# Mutating an antibody against phosphoribosylglycinamide formyltransferase

The target was a Microbacteriaceae protein annotated as phosphoribosylglycinamide formyltransferase, possibly a single domain of it. Its site spanned strands and loops, mixing aromatic side chains with charged ones.

Target sequence: MDPWHPLVERVRAVCLELPEAVEVEAWGRPTFRAAKPIFVHVSASMERPLSIVLKTDPVEHLALVQDDRFFGPPYYDRDHWVGVDLDRPETDWALIAELIETSYRQVANRRQLTALDAMRPEHAGP

Starting antibody Fv: VH: EVQLVESGGGLVQPGGSLRLSCAASGFDFDDSSIHWVRQAPGKGLEWVAYIVVSNSKTYYADSVKGRFTISADTSKNTAYLQMNSLRAEDTAVYYCARFEFDIDDEDYIRFYWGQGTLVTVSS VL: DIQMTQSPSSLSASVGDRVTITCRASQSFQIKVAWYQQKPGKAPKLLIYSDDNLDSGVPSRFSGSRSGTDFTLTISSLQPEDFATYYCQQISFFDNFTFGQGTKVEIK

Structure prediction before any mutation:
Amino acid sequence: MDPWHPLVERVRAVCLELPEAVEVEAWGRPTFRAAKPIFVHVSASMERPLSIVLKTDPVEHLALVQDDRFFGPPYYDRDHWVGVDLDRPETDWALIAELIETSYRQVANRRQLTALDAMRPEHAGP
Amino acid sequence: EVQLVESGGGLVQPGGSLRLSCAASGFDFDDSSIHWVRQAPGKGLEWVAYIVVSNSKTYYADSVKGRFTISADTSKNTAYLQMNSLRAEDTAVYYCARFEFDIDDEDYIRFYWGQGTLVTVSS
Amino acid sequence: DIQMTQSPSSLSASVGDRVTITCRASQSFQIKVAWYQQKPGKAPKLLIYSDDNLDSGVPSRFSGSRSGTDFTLTISSLQPEDFATYYCQQISFFDNFTFGQGTKVEIK
Repeated sequence: MDPWHPLVERVRAVCLELPEAVEVEAWGRPTFRAAKPIFVHVSASMERPLSIVLKTDPVEHLALVQDDRFFGPPYYDRDHWVGVDLDRPETDWALIAELIETSYRQVANRRQLTALDAMRPEHAGP
Repeated sequence: EVQLVESGGGLVQPGGSLRLSCAASGFDFDDSSIHWVRQAPGKGLEWVAYIVVSNSKTYYADSVKGRFTISADTSKNTAYLQMNSLRAEDTAVYYCARFEFDIDDEDYIRFYWGQGTLVTVSS
Repeated sequence: DIQMTQSPSSLSASVGDRVTITCRASQSFQIKVAWYQQKPGKAPKLLIYSDDNLDSGVPSRFSGSRSGTDFTLTISSLQPEDFATYYCQQISFFDNFTFGQGTKVEIK
């Protein structure tokens, strides 16, 4: 799978706008990290050659895995990680961007969260 | 230190039943997946089943589907393999193994193995 | 499922020989390979994890490598205590694991 595929580039653009986000290759694929912890992992399988794995809000996780656009990755679904198949005509990129930011918030440190909140002044939490 | 101790092996007749236990310590059992792997005499390693403890999802090899049931009891930090309708070809040493994985570190992926328990299916 | 084809099934070698065991995976991406040594009557012992990382306490004569779908365990100078059966195991990021069929190493 090409790490410069247009769908991967779109994910990269969203991920790297987040405070101090970095791209690090792992498992032969791009990962996006809030320094050390991953918040998006670009992945592939025979069934889903263009997907990402990200950490969801615990409250929303069960509802998301009921939607056929999402799947439960093996070994990770206990920590609210989901897979998202990007190679679908109905992919909602506004939703994807929101889920990426939510995943970042699950793993980022306090300073990074403060910086992100500053980027969202009218709708940032307290 | 991670420890996995299998028990419950023994001699059983074809068609019989046996329950294996895997007592775990030294790790967070609730956040683990527990695997059973068997090895018939003189043969290689064959995966049998695993359970994701936190959500009780179970997975089975085709050779045991419908006959074996994997389960976990988090209050006892113990996984079980219930084996029904046993056949001679189920004779093996059964190992319990813990899969350990860190999504943030691709070099941190490995199994920890118990010492095994022998199951003999013979008339 | 990702299949692992291990070769050879057995080999004979003398103390001091270089020994190479190969596993071929049915796909190359998003997997890691572990190598195990097993002596009769014992549980498998981990030698190499994540393709090429030596487990604690394992002698440096053991090494692992990968090239595409080919994964290799090398013993640079075979010792008498290395008489054993060796297994590869693949671990995929999203899926289950599978074992190679095993390689029995006999010392001449």

All structures were generated by a model, and the effects on binding were predicted from them rather than measured. Numbering runs sequentially along each chain, and residues without a heavy-chain or light-chain label belong to the target.

## Round 1: heavy-chain aspartate 105 to glutamate

Relative to the starting design, this mutant was predicted to bind about the same. The aspartate had no steady contact, while the longer glutamate reached Lys36 and formed a salt bridge. That pairing may only have repaid the cost of shedding water, and the mutation was not kept.

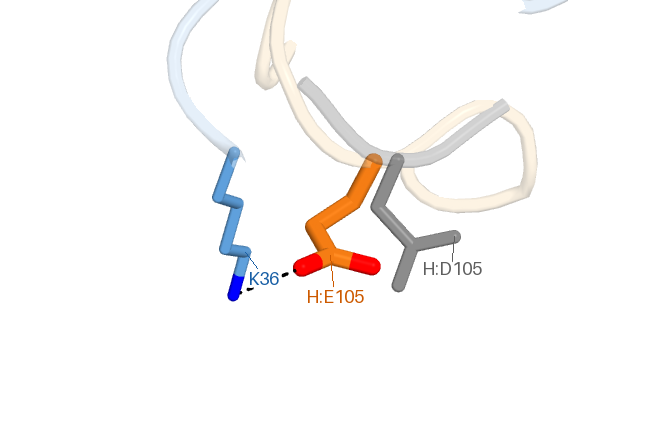
Heavy-chain aspartate 105 (gray) to glutamate (orange), with target Lys36 in blue. The close-ups each come from a single predicted structure, whose polar contacts are dashed; a bond that most other predictions lack is treated as absent in the text.

## Round 2: heavy-chain phenylalanine 99 to tyrosine; light-chain isoleucine 91 to arginine, phenylalanine 93 to methionine and phenylalanine 94 to tryptophan

Predicted binding moved downward. The tyrosine and methionine retained their predecessors' partners, the arginine settled against Trp27, and the tryptophan spread onto Ala44, Ser45 and Tyr76 while hydrogen bonding to Ser43. These added contacts did not explain the decline, and the set was discarded.

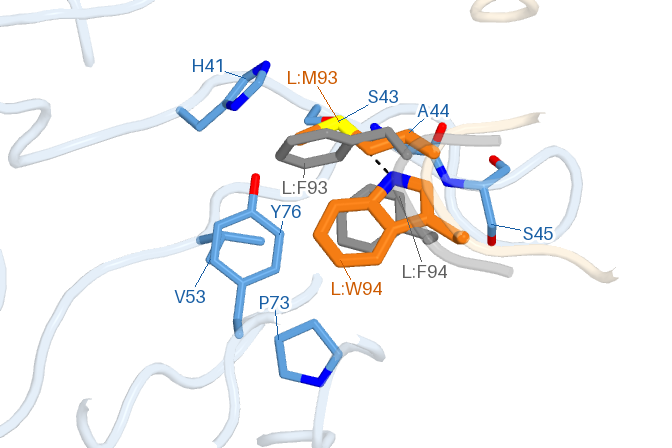
Light-chain phenylalanine 94 to tryptophan and phenylalanine 93 to methionine, with His41, Ser43 and Tyr76.

## Round 3: heavy-chain valine 52 to alanine

According to the structural model, this mutation left binding essentially unaffected. Valine had grazed Arg78, and alanine grazed Asp77. Heavy-chain Ser54 gained a hydrogen bond while heavy-chain Asn55 and light-chain Gln30 each lost theirs, perhaps a roughly even exchange. Valine stayed.

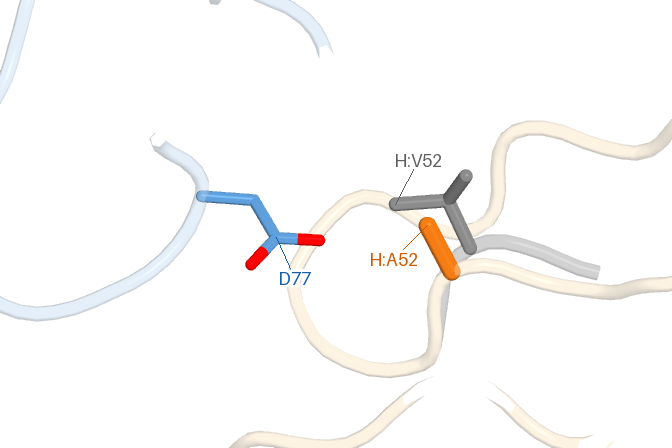
Heavy-chain valine 52 to alanine beside Asp77, with the old binder laid onto the new pose.

## Round 4: heavy-chain serine 54 to threonine; light-chain isoleucine 31 to tryptophan

Introduced together, these mutations compromised predicted affinity and were dropped. Threonine gave up serine's packing against Arg78, and the bulky tryptophan found no steady partner. Hydrogen bonds to Asp77 and Ala44 also disappeared elsewhere, possibly outweighing new contacts with Gly72, Pro74 and Ser45.

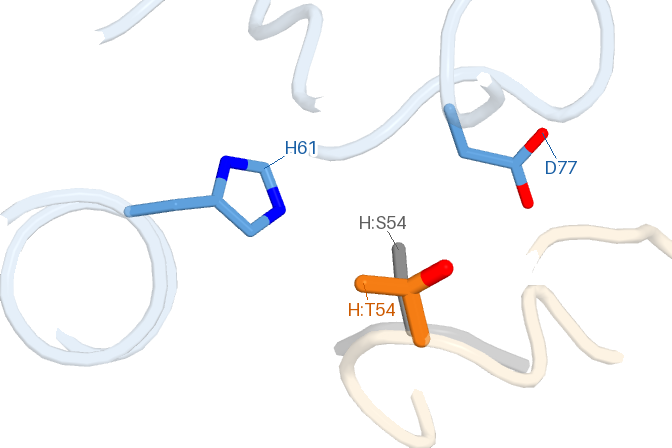
Heavy-chain serine 54 to threonine near His61 and Asp77, with the old binder laid onto the new pose.

## Round 5: heavy-chain aspartate 104 to threonine

In the computation, this mutation appeared to compromise binding severely. Aspartate had rested against Pro37, hydrogen bonding to Arg33 through its backbone and to the Ile38 backbone through its side chain. The mutant could not be placed reliably and was rejected. Threonine's shorter, branched side chain may have been unable to reproduce the bond to Ile38.

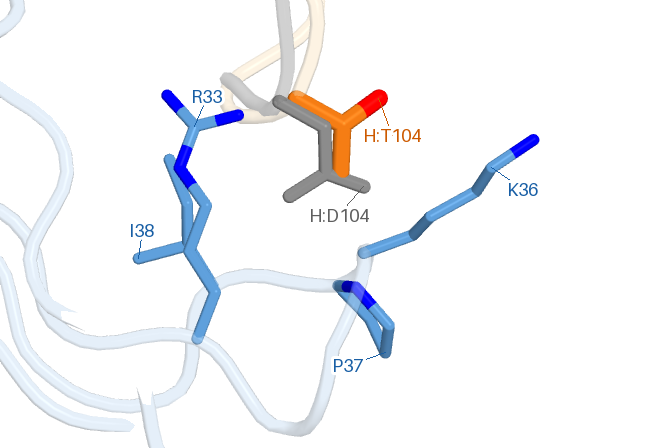
Heavy-chain aspartate 104 to threonine, with Arg33, Pro37 and Ile38.

## Round 6: heavy-chain aspartate 104 to leucine; light-chain lysine 32 to tryptophan

Compared with the best design so far, still the original, this pair was predicted to bind far worse. No dependable pose emerged. Leucine's side chain cannot hydrogen bond to Ile38, a plausible cause, although replacing the lysine that lay against Trp27 may also have mattered.

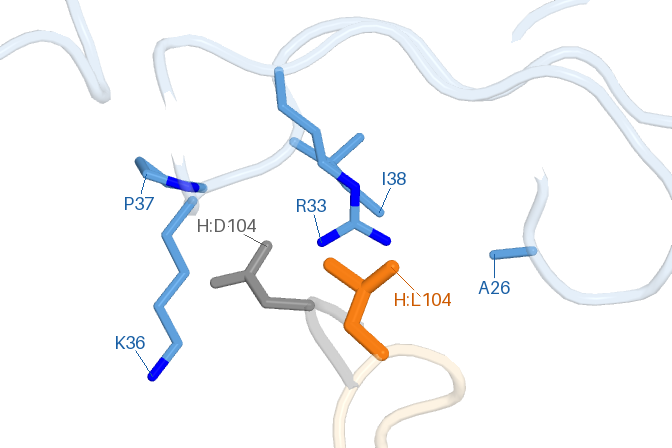
Heavy-chain aspartate 104 to leucine, laid onto the earlier pose near Arg33, Pro37 and Ile38.

## Round 7: heavy-chain glutamate 106 to lysine; light-chain glutamine 30 to serine

The direction of predicted binding was sharply downward. Glutamate had contacted Ala26 and Trp27 and bonded to the Trp27 backbone, while glutamine had lain against Arg29, Ser43 and Ala44. The rejected mutant's pose was uncertain, so either the charge reversal or the shortened side chain could have been responsible.

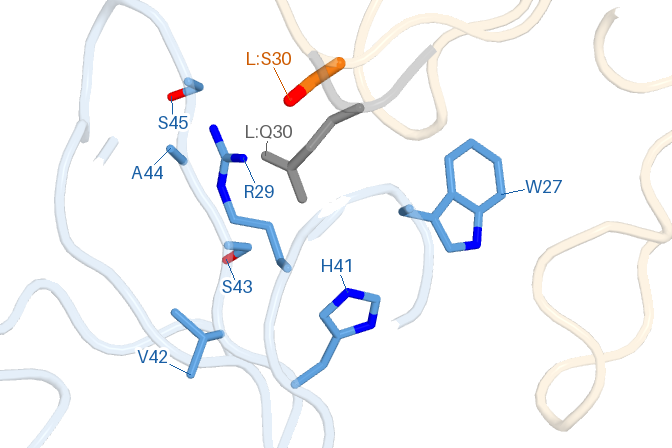
Light-chain glutamine 30 to serine, laid onto the earlier pose near Arg29, Ser43 and Ala44.

## Round 8: heavy-chain phenylalanine 99 to leucine and isoleucine 103 to phenylalanine; light-chain phenylalanine 29 to isoleucine and asparagine 96 to aspartate

The model indicated little change in binding. Heavy-chain Leu99 drew back from Tyr75, and light-chain Ile29 lost Arg29. Heavy-chain Phe103 kept Trp81 but exchanged Tyr76 for Ile38 and His41, while light-chain position 96 still only brushed Tyr75. Gains and losses may have cancelled, and none of the mutations was retained.

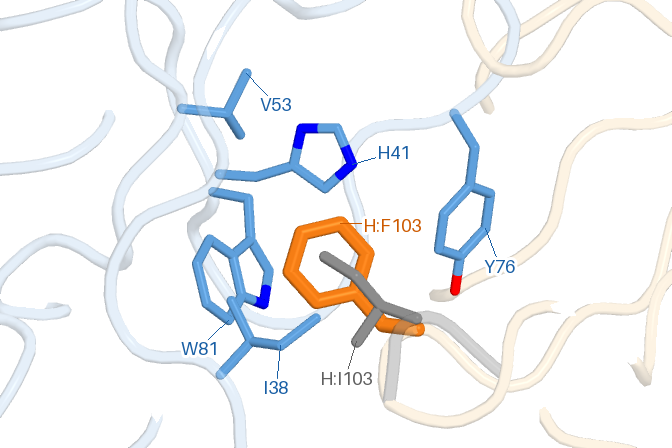
Heavy-chain isoleucine 103 to phenylalanine, with Ile38, His41, Tyr76 and Trp81.

## Round 9: heavy-chain aspartate 105 to glutamate, glutamate 106 to lysine, isoleucine 109 to valine and arginine 110 to lysine

Built into the antibody, this set gave a much lower expected affinity and was abandoned. It yielded no trustworthy pose. Of the replaced residues, only heavy-chain Glu106 and heavy-chain Ile109 had made steady contacts, both involving Trp27. The charge reversal shared with round 7 was the likeliest cause, although it was not tested alone.

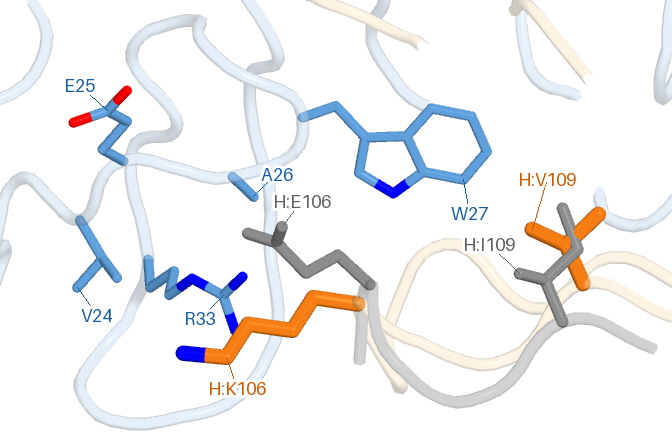
Heavy-chain glutamate 106 to lysine and isoleucine 109 to valine, with Ala26, Trp27 and Arg33.

## Round 10: heavy-chain aspartate 104 to methionine

As modelled, this mutation appeared to weaken binding greatly. Like threonine and leucine, methionine left the pose unresolved. Its length and flexibility were no substitute, suggesting that the Ile38 backbone favored a compact hydrogen bond acceptor such as aspartate's carboxylate. Aspartate stayed.

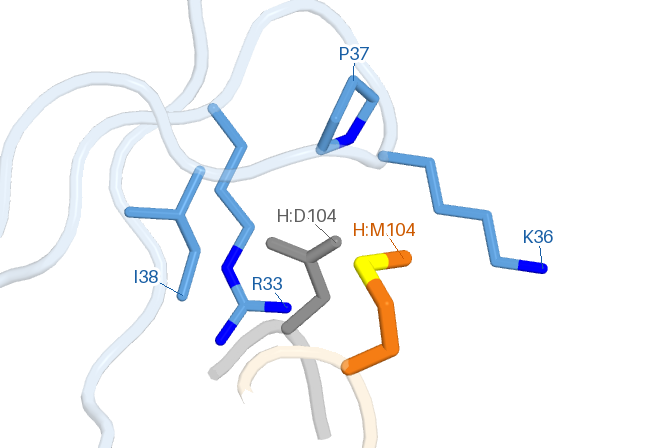
Heavy-chain aspartate 104 to methionine, with Arg33, Pro37 and Ile38.

## Round 11: heavy-chain lysine 57 to arginine; light-chain glutamine 30 to glutamate, phenylalanine 93 to leucine and aspartate 95 to proline

Relative to the best design so far, this set was predicted to bind better, and it was carried forward. Arginine preserved lysine's salt bridge to Asp77 and added packing, plausibly through its broad, flat end. Light-chain Glu30 shifted from Arg29, Ser43 and Ala44 to Trp27 and Gly28. Light-chain Leu93 kept Trp27 but traded His41 and Tyr76 for Ala44, and the proline skimmed Pro74. No single mutation could be credited.

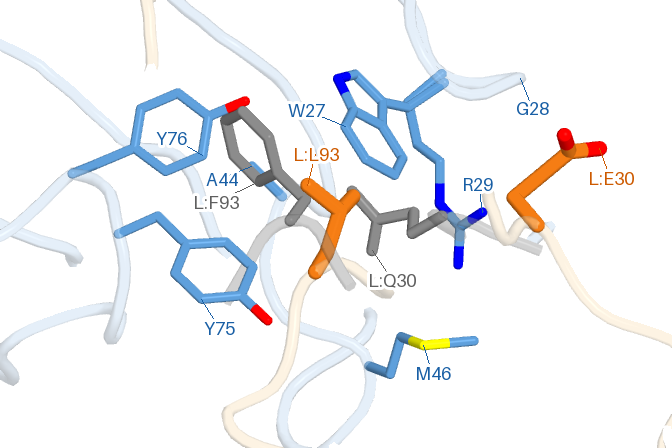
Light-chain phenylalanine 93 to leucine and glutamine 30 to glutamate, with Trp27, Gly28 and Ala44.

## Round 12: heavy-chain valine 52 to asparagine; light-chain phenylalanine 97 to histidine

Predicted binding moved upward from the round 11 design, and both mutations were kept. Where valine had hardly reached Asp77, asparagine hydrogen bonded to its backbone and side chain. The new histidine retained phenylalanine's packing on Tyr75 and added a hydrogen bond, and heavy-chain His35 bonded to Tyr75 too. Satisfying these polar groups probably helped, though the mutations' shares were unknown.

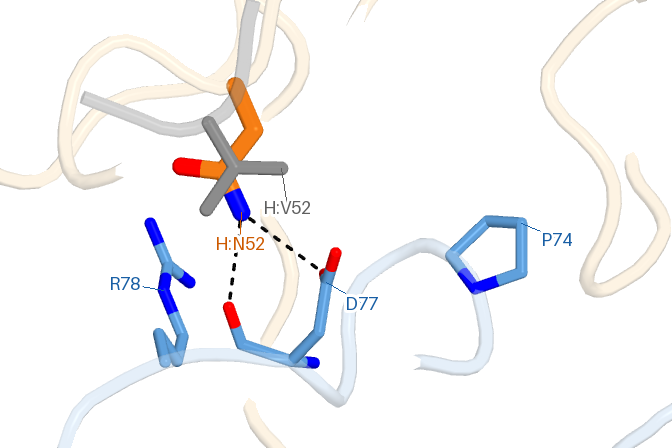
Heavy-chain valine 52 to asparagine, with Pro74, Asp77 and Arg78.

## Round 13: heavy-chain aspartate 31 to glutamine and serine 54 to aspartate; light-chain leucine 93 to isoleucine and proline 95 to tyrosine

According to the model, these mutations decreased binding, so the round 12 design stood. Neutral glutamine forfeited a salt bridge to Arg78, which the new aspartate only grazed. Isoleucine exchanged Ala44 and Tyr76 for Tyr75, while tyrosine left Pro74 and Tyr75 for Met46. Hydrogen bonds to Tyr75 and the Asp77 backbone also vanished, suggesting a looser hold on this target loop.

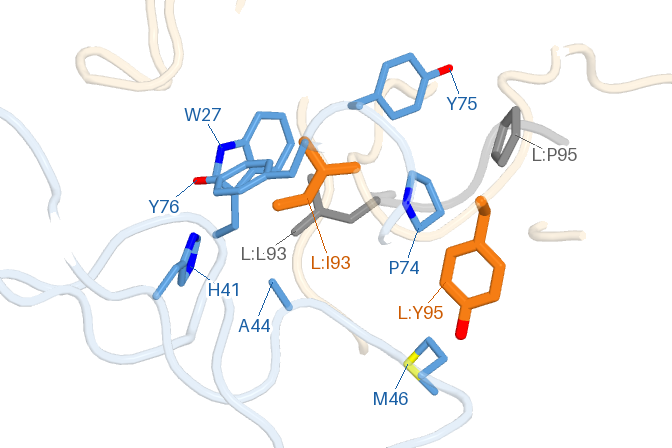
Light-chain leucine 93 to isoleucine and proline 95 to tyrosine, with Trp27, Met46, Pro74 and Tyr75.

## Round 14: heavy-chain valine 53 to proline

In the computation, this mutation appeared to boost binding, and it joined the best design so far. Neither residue made steady target contact, but the backbone of heavy-chain Ser32 gained a hydrogen bond to Arg78. Proline restricts backbone motion and may have helped indirectly by shaping the neighboring antibody loops.

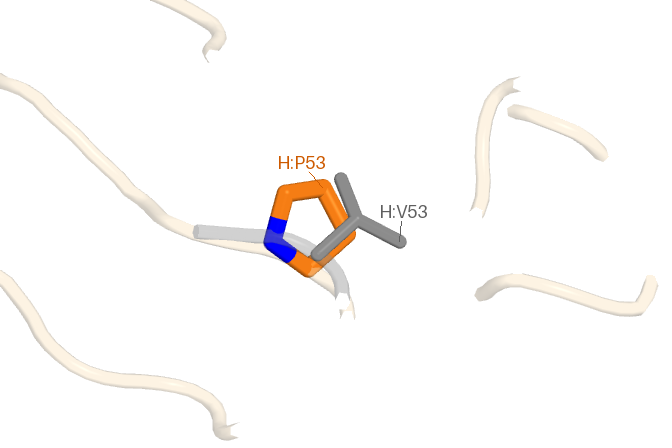
Heavy-chain valine 53 to proline, with no target residue close enough to draw.

## Round 15: heavy-chain isoleucine 109 to threonine

Introduced into the round 14 design, this mutation conserved predicted affinity and was not adopted. Both side chains leaned on Trp27, suggesting that a smaller, more polar branched residue could serve here. Light-chain Pro95 lost its packing against Tyr75 without evident cost.

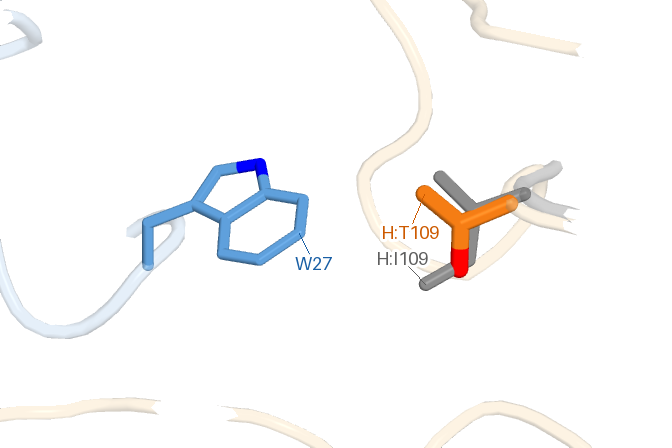
Heavy-chain isoleucine 109 to threonine, with Trp27.

## Round 16: light-chain phenylalanine 29 to leucine and lysine 32 to serine

Against the best design so far, this pair was expected to bind far worse and was rejected. Leucine lost a marginal contact with Arg29, and serine scarcely reached Trp27, where lysine's long side chain had lain. Heavy-chain Asn52 also lost its bond to the Asp77 backbone. Uncovering Trp27 was a plausible but unisolated cause.

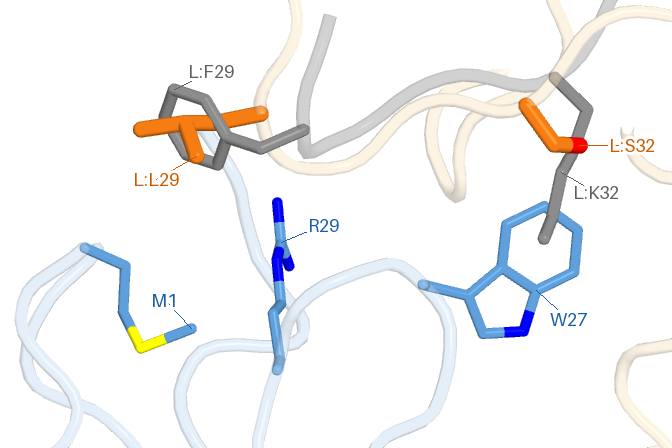
Light-chain phenylalanine 29 to leucine and lysine 32 to serine, with Trp27 and Arg29.

## Round 17: heavy-chain serine 32 to aspartate, arginine 57 to proline and isoleucine 103 to leucine; light-chain leucine 93 to asparagine

Predicted binding fell steeply, and the set was discarded. The old serine had bonded to Arg78, the arginine had paired with Asp77, and both replaced hydrophobic residues had pressed against Tyr76. Losing a salt bridge and putting polar asparagine among aromatic rings could each have hurt, but no reliable pose was available to distinguish them.

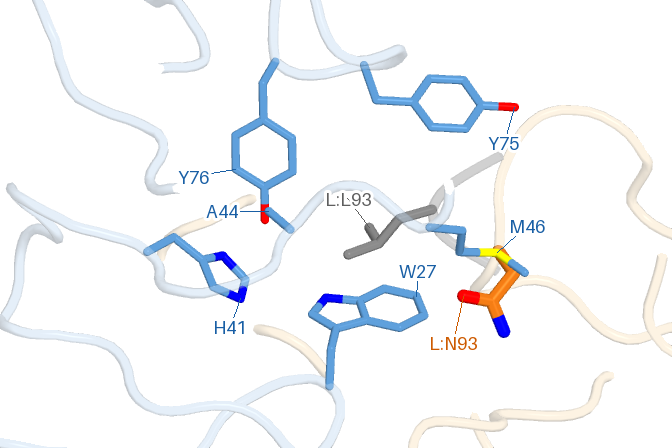
Light-chain leucine 93 to asparagine, laid onto the earlier pose near Trp27, Ala44 and Tyr76.

## What the predictions favored

The round 14 design was best overall, with far better predicted binding than the start. It carried heavy-chain Asn52, Pro53 and Arg57, together with light-chain Glu30, Leu93, Pro95 and His97.

Final sequence: VH: EVQLVESGGGLVQPGGSLRLSCAASGFDFDDSSIHWVRQAPGKGLEWVAYINPSNSRTYYADSVKGRFTISADTSKNTAYLQMNSLRAEDTAVYYCARFEFDIDDEDYIRFYWGQGTLVTVSS VL: DIQMTQSPSSLSASVGDRVTITCRASQSFEIKVAWYQQKPGKAPKLLIYSDDNLDSGVPSRFSGSRSGTDFTLTISSLQPEDFATYYCQQISLFPNHTFGQGTKVEIK

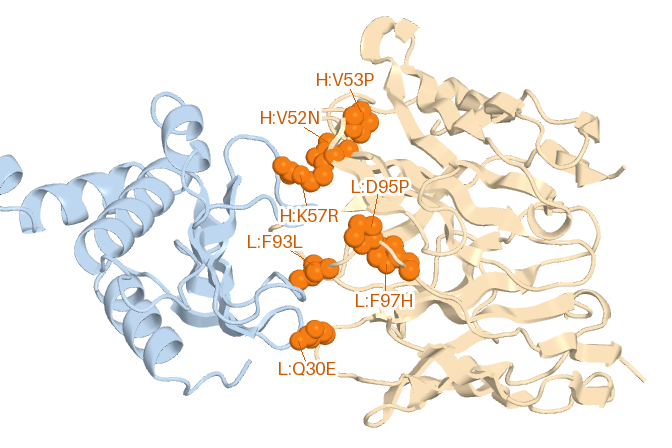
The final complex, with the target pale blue, the antibody pale orange and the mutated side chains as orange spheres.

Along the target loop from Pro74 to Arg78, the predictions favored packing combined with matched polar groups. Tyr75 took aromatic neighbors in heavy-chain Tyr50, Phe99 and Phe101, and hydrogen bonds from heavy-chain His35 and light-chain His97. Asp77 suited the amides of heavy-chain Asn52 and Asn55 and the positive charge of heavy-chain Arg57, while Arg78 paired with heavy-chain Asp31. Proline was favored at heavy-chain position 53 despite making no steady contact.

Trp27 was covered by heavy-chain Phe101 and Ile109 and by light-chain Lys32 and Leu93, with threonine tolerated at heavy-chain position 109. Hydrophobic heavy-chain Ile103 met Ile38, Tyr76 and Trp81, and acidic heavy-chain Asp104 and Glu106 bonded to the target's backbone.

The predictions argued most clearly against replacing heavy-chain Asp104. On the evidence of combined mutations, they also disfavored lysine at heavy-chain position 106, a short side chain at light-chain position 32, and removing the charges that faced Asp77 and Arg78.